# Nanobody mutations at the interface with a YopX family protein

The target was a YopX family protein from Brevibacillus.

Target sequence: MREIKFRAWDKEDKYMLDWEMIKIDVEYSLNQLLEMNRFDIMQFTGLYDMYANEVYESDVVKGHYWNAKGRNRIIGVVQYRGNQIVIAGVKQYQGIFVPLDPLCKVIGNIHENPDLLGV

Starting nanobody, numbered sequentially along the chain: QVQLQESGGGLVQPGGSLRLSCTASESISSLPVIGWYRQISGKERELVARIFTDDDETDYSDSVKGRFTITRDNTKNTVYLQMNSLKRGDTAVYYCNAFRFIDGRLRQIWGQGTQVTVSS

In silico complex, binder last:
């Protein structure tokens, strides 16, 4: 069952507004947040990690994929590529894109945990 | 279709132990991952423990690490959850969960659940 919701990274105050905070915000509507340069808006993917945490765009995850070599691990950023929600590998996994697996674990996001990107 | 059957739930005092069993209707070696989730009343299901069947890699939630141990017995098609040092907060319905490849995609399989109650 897909739910449409967002979170917003406040680039000025350096904190994440979750969906509950966005819904009750008396200063800004979602439409205003989407139009402001101050916020990076990330959509809920409709998918959950191994702990039933909601997976958002720009989350950093530890994931898995299976190929002829067997089970492989990947760390990467959750993003759209075409019609799919994928893990875009970082660091030693750079250049690997695999579908987001339901066995993944959210370990952070690109805004709160930039160290996970290796830059 | 793969069927998962849990057993071993019940009432236990704080500090006590229980062992849950999950028996699969086919070889558990054919399931890439099998494990346990729980649902505490009023909350969503959360992972407790899982084991990957290719190399026995395990994952535990932080709330159970050091107290719970997942193991498997391929000859009995059974996965066990040994729960030690139980706390009142471990009261939940415990579900066996596995994933299976169907047409190249991972699909979840759930058991019916077994109640664990930690109470004096």
């Amino acid at each position: 069952m897909r739910e449409i919701k967002f979170r917003a990274w406040d680039k000025e105050d350096k904190y994440m507004l979750d969906w509950e905070m966005i819904k009750i915000d008396v200063e800004y509507s979602l439409n205003q947040l989407l139009e402001m340069n101050r916020f990076d808006i990330m959509q809920f993917t409709g998918l959950y990690d191994m702990y039933a945490n909601e997976v958002y765009e720009s989350d950093v995850v530890k994931g898995h994929y299976w190929n002829a070599k067997g089970r492989n691990r990947i760390i990467g950023v959750v993003q759209y590529r075409g019609n799919q929600i994928v893990i875009a590998g970082v660091k030693q996994y750079q250049g690997i894109f695999v579908p987001l697996d339901p066995l993944c674990k959210v370990i952070g996001n690109i805004h709160e945990n930039p160290d996970l990107l290796g830059v | 279709q793969v069927q998962l059957q849990e057993s071993g739930g019940g009432l236990v005092q704080p500090g006590g132990s229980l062992r849950l069993s999950c028996t699969a209707s086919e070889s558990i070696s054919s399931l890439p991952v099998i494990g346990w989730y729980r649902q505490i009343s009023g909350k969503e299901r959360e992972l407790v423990a899982r084991i990957f069947t290719d190399d026995d890699e395990t994952d535990y939630s932080d709330s159970v690490k050091g107290r719970f141990t997942i193991t498997r017995d391929n000859t009995k098609n059974t996965v066990y959850l040994q729960m030690n040092s139980l706390k009142r907060g471990d009261t939940a319905v415990y579900y066996c969960n596995a994933f299976r490849f169907i047409d190249g995609r991972l699909r979840q399989i759930w058991g019916q659940g077994t109640q664990v109650t930690v109470s004096s």

All structures and outcomes here were predicted by computation at the binding interface, and none was measured.

## The CDR loops around target W66, R71 and L103

Trial 1 combined D59Y, F101W and L106F. In the starting binder, D59 lay against target M50, F101 against target W66, and L106 against target W66, P102 and L103. Predicted affinity decreased. The variant could not be placed reliably on the target, so its contacts were unknown. Three larger side chains may have crowded the interface, but their effects could not be separated.

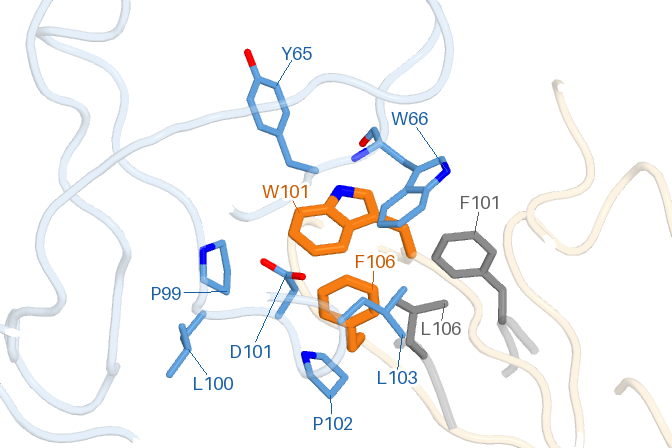
L106F and F101W are shown with target residues including W66, P102 and L103, with old side chains in gray, new ones in orange and the target in blue. The close-ups each come from a single predicted structure, whose polar contacts are dashed; only those that persist from model to model count as bonds in the text.

Trial 2 made the single mutation V33F in CDR1, where the valine touched target L103. The result was a large decrease in predicted affinity, with no dependable model of the complex. A phenyl ring needs much more room than valine, and the space beside the target's leucine was probably too small for it.

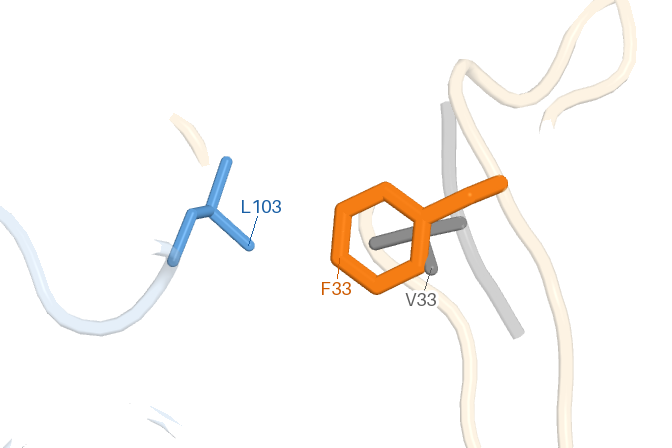
V33F is shown next to target L103.

Trial 3 tested D54E in CDR2, at an aspartate that formed a salt bridge with target R71. Predicted affinity fell, and the binding geometry became uncertain. Glutamate keeps the negative charge but adds a methylene group, which suggested that the placement of the carboxylate, or the loop shape that aspartate supports, mattered here.

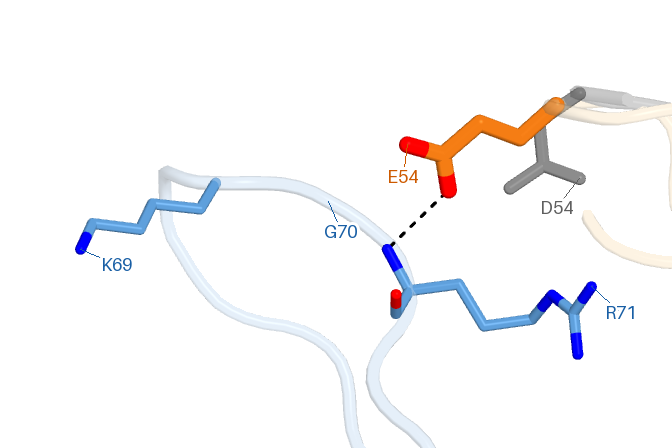
D54E is shown with target K69, G70 and R71.

Trial 4 introduced L106V in CDR3, replacing the leucine that rested on target W66, P102 and L103. This lowered predicted affinity. No new contacts could be assigned with confidence. Valine is also hydrophobic, but it is shorter and branches closer to the backbone, so it may not have reached across this nonpolar patch.

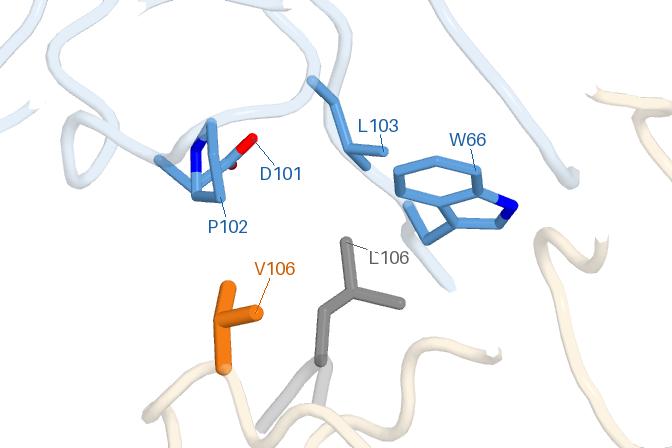
L106V is shown among target W66, D101, P102 and L103.

## CDR2 at target H64, R71 and R73, and the nonpolar contacts

Trial 5 brought together F52V, F99Y and F101Y. Binder F52 in CDR2 sat against target H64 and R71, while in CDR3, F99 met target P102 and L103 and F101 met target W66. Predicted affinity decreased sharply, and no convincing bound arrangement emerged. Losing the ring at position 52 was a plausible cause, although this trial could not distinguish it from the two hydroxyl groups added in CDR3.

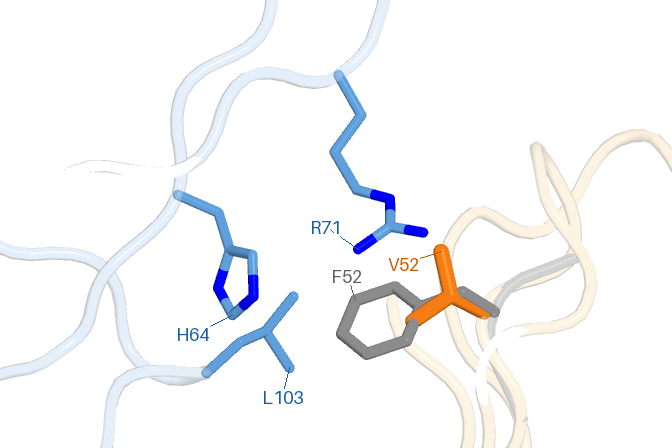
F52V is shown with target H64, R71 and L103, with the variant laid onto the parent's pose.

Trial 6 comprised P32S, E57D and F101R, one in each CDR. Binder P32 and F101 both touched target W66, and E57 formed salt bridges with target R71 and R73. Predicted affinity went down. The variant's position on the target was unresolved. Polar replacements may have covered the tryptophan less well, or the shorter acid may have fallen short of the arginines.

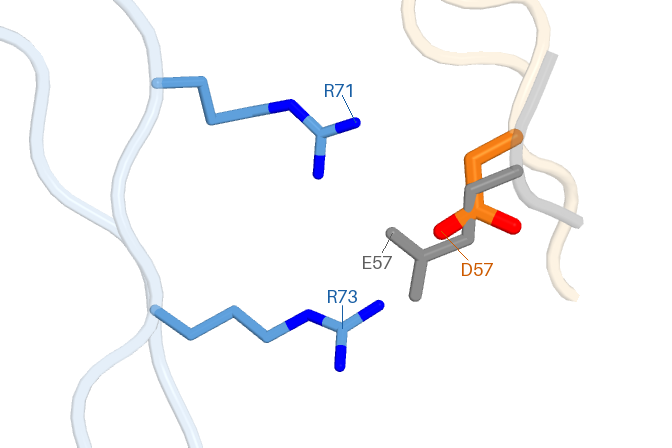
E57D is shown with target R71 and R73.

Trial 7 tested F52P alone, changing the phenylalanine that lay on target H64 and R71. A large drop in predicted affinity followed, and the complex could not be modelled reliably. Proline removes the flat aromatic face that suits histidine and arginine neighbours. It also restricts the backbone and may have distorted CDR2.

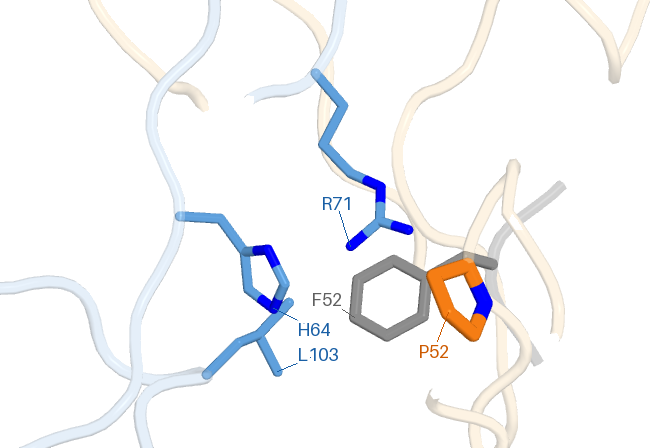
F52P is shown beside target H64, R71 and L103.

Trial 8 combined V33Y, F52D and L106S. In the parent sequence, V33 contacted target L103, F52 contacted target H64 and R71, and L106 contacted target W66, P102 and L103. Predicted affinity decreased greatly, leaving no trustworthy contacts to inspect. The tyrosine may have been too bulky, as suspected for V33F, while the other mutations removed nonpolar surface. Offering target R71 another acid did not make up for the combined changes.

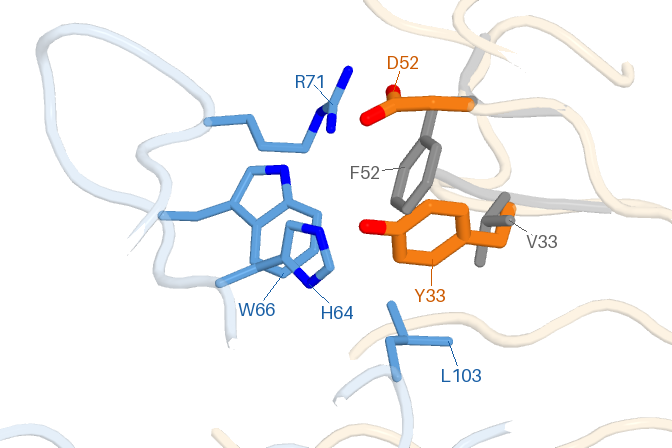
F52D and V33Y are shown with target H64, W66, R71 and L103, with the variant superimposed on the parent's pose.

## CDR3 and CDR1 around target P102 and L103

Trial 9 made R105Q in CDR3, at an arginine with no consistent target contact. Predicted affinity increased, and this variant replaced the starting design as the parent sequence. The glutamine made no lasting contact either, so direct interactions did not explain the gain. Removing a positive charge might have eased the approach to a site that carries arginines, or altered the loop's preferred shape.

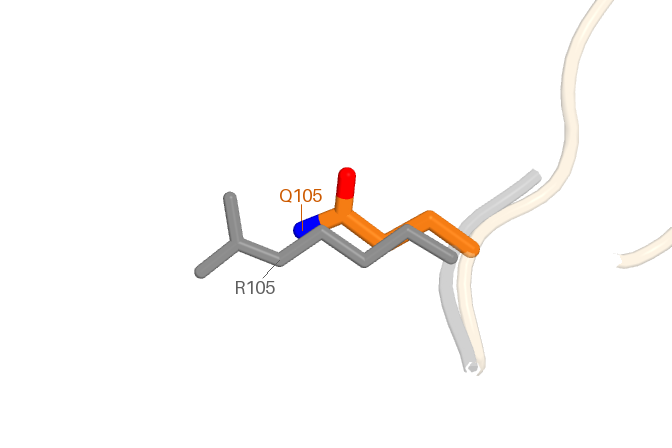
R105Q is shown with no target residue close enough to be drawn.

Trial 10 tested F99Y on the new parent, at the CDR3 ring that lay against target P102 and L103. Predicted affinity rose, and the mutation was carried forward with R105Q. The tyrosine touched the same target residues and showed no new hydrogen bond to the target. Its hydroxyl may have suited a partly exposed position while the ring preserved the packing. The same mutation had been part of trial 5, a reminder that a combination can hide a useful change.

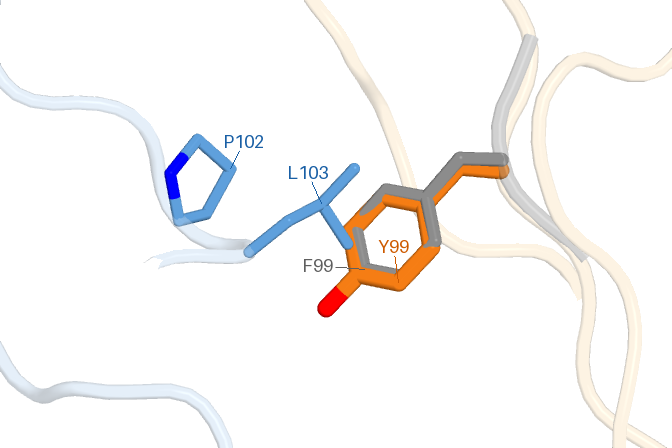
F99Y is shown with target P102 and L103.

Trial 11 introduced V33S at the CDR1 valine adjoining target L103. Predicted affinity was essentially unchanged, so the parent sequence kept its valine. The serine still touched target L103. Elsewhere, binder Y37 regained a hydrogen bond to the backbone of target M50, also seen in the starting design, and binder F52 reached target L103. In exchange, binder R50 lost its hydrogen bond to the backbone of target L103, and binder L106 lost contact with that leucine. These shifts appeared to roughly cancel.

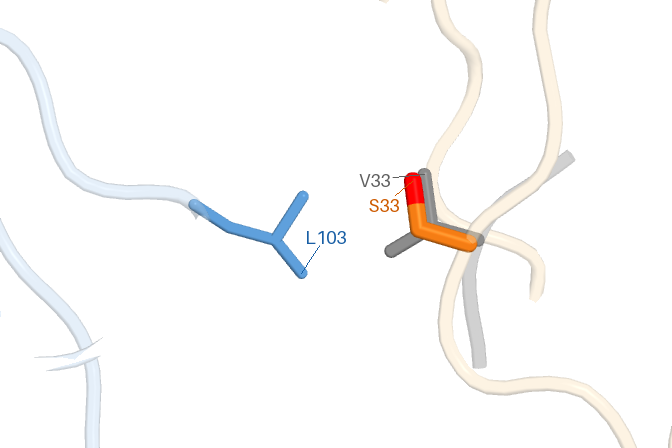
V33S is shown beside target L103.

## CDR2 from target R71 to M50, and the interface margins

Trial 12 combined F52Y, D54Y and Y99W. Binder F52 rested on target H64 and R71, D54 both touched target R71 and formed a salt bridge with it, and Y99 covered target P102 and L103. Predicted affinity fell steeply, and the binding mode was unclear. Every side chain grew and the charge at position 54 was removed, so crowding and a lost salt bridge were both possible explanations.

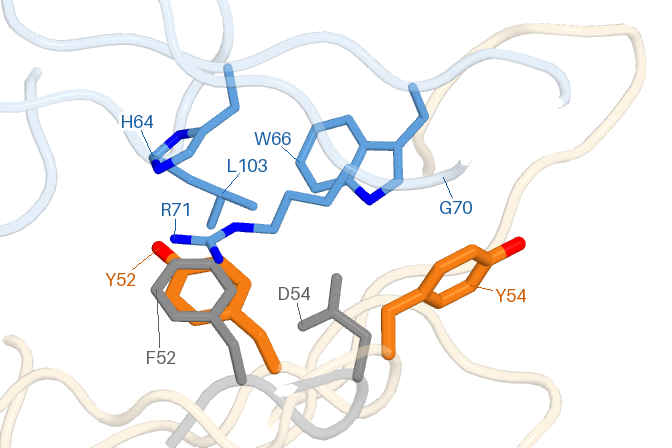
F52Y and D54Y are shown with target H64, W66, G70, R71 and L103.

Trial 13 made R50K, D54R and D59N in CDR2. Binder R50 lay against target M50 and L103 and hydrogen-bonded to the latter's backbone. Binder D54 paired with target R71, and D59 touched target M50. There was a large decrease in predicted affinity, with no reliable placement of the variant. An arginine at position 54 would be expected to repel target R71, and lysine may not have reproduced the contacts of binder R50, but neither mutation was tested alone.

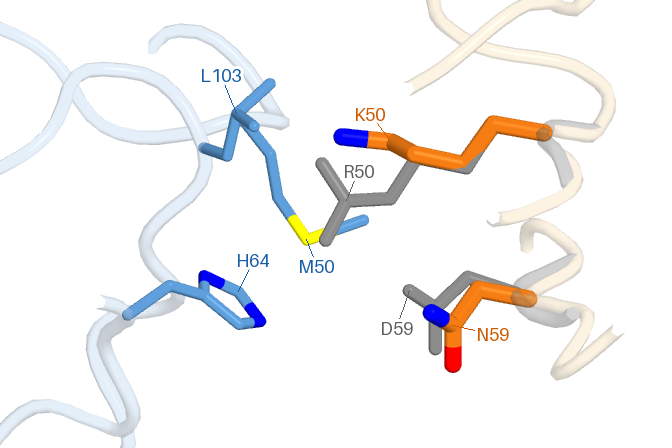
R50K and D59N are shown with target M50, H64 and L103, with the variant overlaid on the parent's pose.

Trial 14 tested D103N in the binder's CDR3, where the aspartate had no persistent contact with the target. Predicted affinity stayed about level, and the mutation was not kept. The asparagine likewise found no regular partner, suggesting that the charge at this position mattered little.

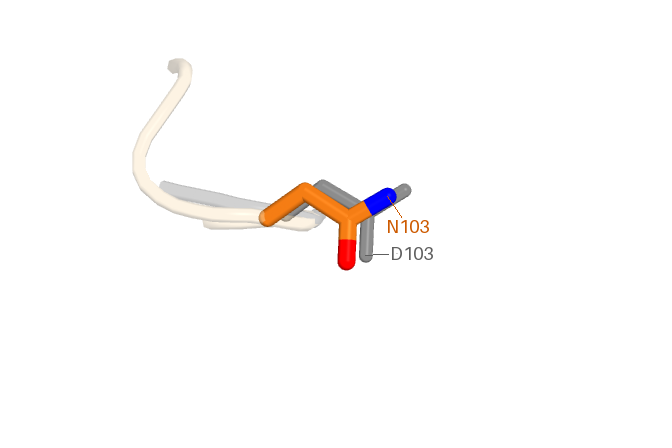
Binder D103N is shown with no target residue near enough to appear.

Trial 15 made the single mutation F52H, at the ring contacting target H64 and R71. Predicted affinity dropped sharply. The histidine's contacts could not be established. Although aromatic, histidine is smaller and more polar than phenylalanine. Together with F52P, this suggested that the site depended on the size and hydrophobicity of the phenyl ring, a reading consistent with the combinations that placed valine, aspartate or tyrosine there.

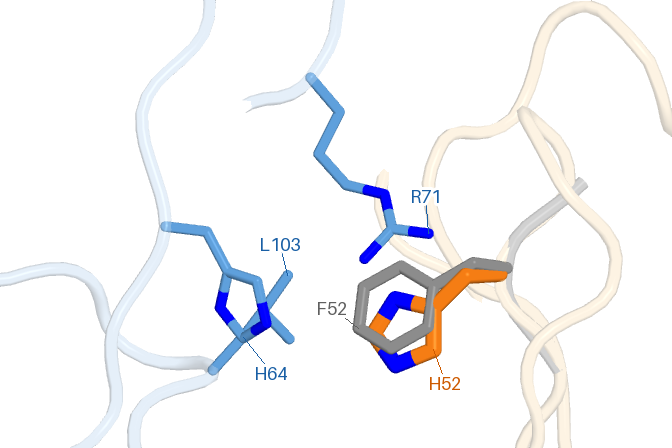
F52H is shown with target H64, R71 and L103, with the variant placed onto the parent's pose.

Trial 16 combined V33S, D59N and Q108E. Binder V33 touched target L103 and D59 touched target M50, while Q108 in CDR3 had no stable target contact. Predicted affinity increased, and all three mutations were kept. S33 and N59 retained their predecessors' partners, and E108 made no regular contact.

As in trial 11, binder Y37 gained its hydrogen bond to the backbone of target M50 and binder F52 reached target L103, while that leucine lost its backbone hydrogen bond from binder R50 and its contact with binder L106. A hydrogen bond between the backbone of binder Y60 and target Y51 also disappeared. Since V33S alone had been neutral, the gain probably involved D59N, Q108E or an interplay among the three. The contacts did not settle which.

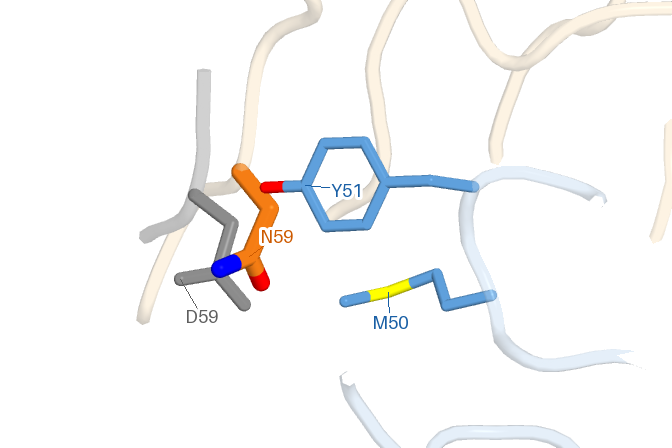
D59N is shown with target M50 and Y51.

## The whole interface

The best design came from trial 16 and carried V33S, D59N, F99Y, R105Q and Q108E. Its predicted affinity was much higher than that of the starting nanobody, and its interface was modelled with moderate confidence.

Final sequence: QVQLQESGGGLVQPGGSLRLSCTASESISSLPSIGWYRQISGKERELVARIFTDDDETNYSDSVKGRFTITRDNTKNTVYLQMNSLKRGDTAVYYCNAYRFIDGQLREIWGQGTQVTVSS

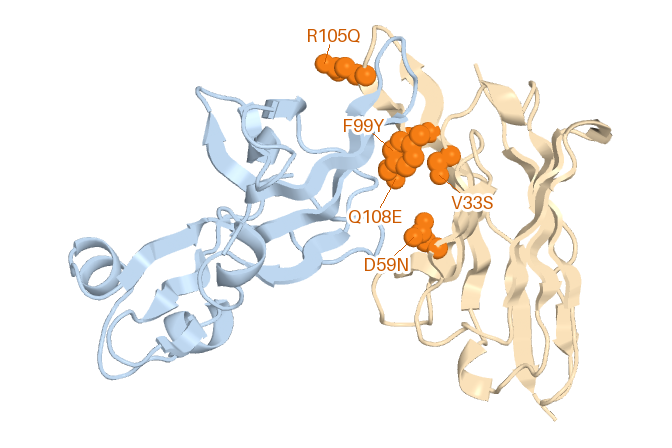
The final complex is shown with the target in pale blue, the binder in pale orange and the side chains that differ from the start as orange spheres.

The predictions favored a binder that covered the target's nonpolar W66, P102 and L103 and met its R71 and R73 with acids. On the binder, phenylalanine at 52 was the clearest preference. Tyrosine did better than phenylalanine at 99, leucine better than valine at 106, and aspartate better than glutamate at 54. Position 33 suited a small residue, either valine or serine. Away from direct contact, glutamine was favored over arginine at 105, while N59 and E108 were supported only as a set with S33.

Binder D55 and E57 supplied further salt bridges, P32 and F101 covered target W66, and binder Y37, L47, R50 and N59 met target M50, although none of these positions was mutated alone. The predictions argued against replacing binder F52, putting a bulky ring at 33, shortening L106, or lengthening D54. Removing or reversing the charge at 54 and enlarging several contact residues at once also looked unfavorable, on the weaker evidence of combined mutations.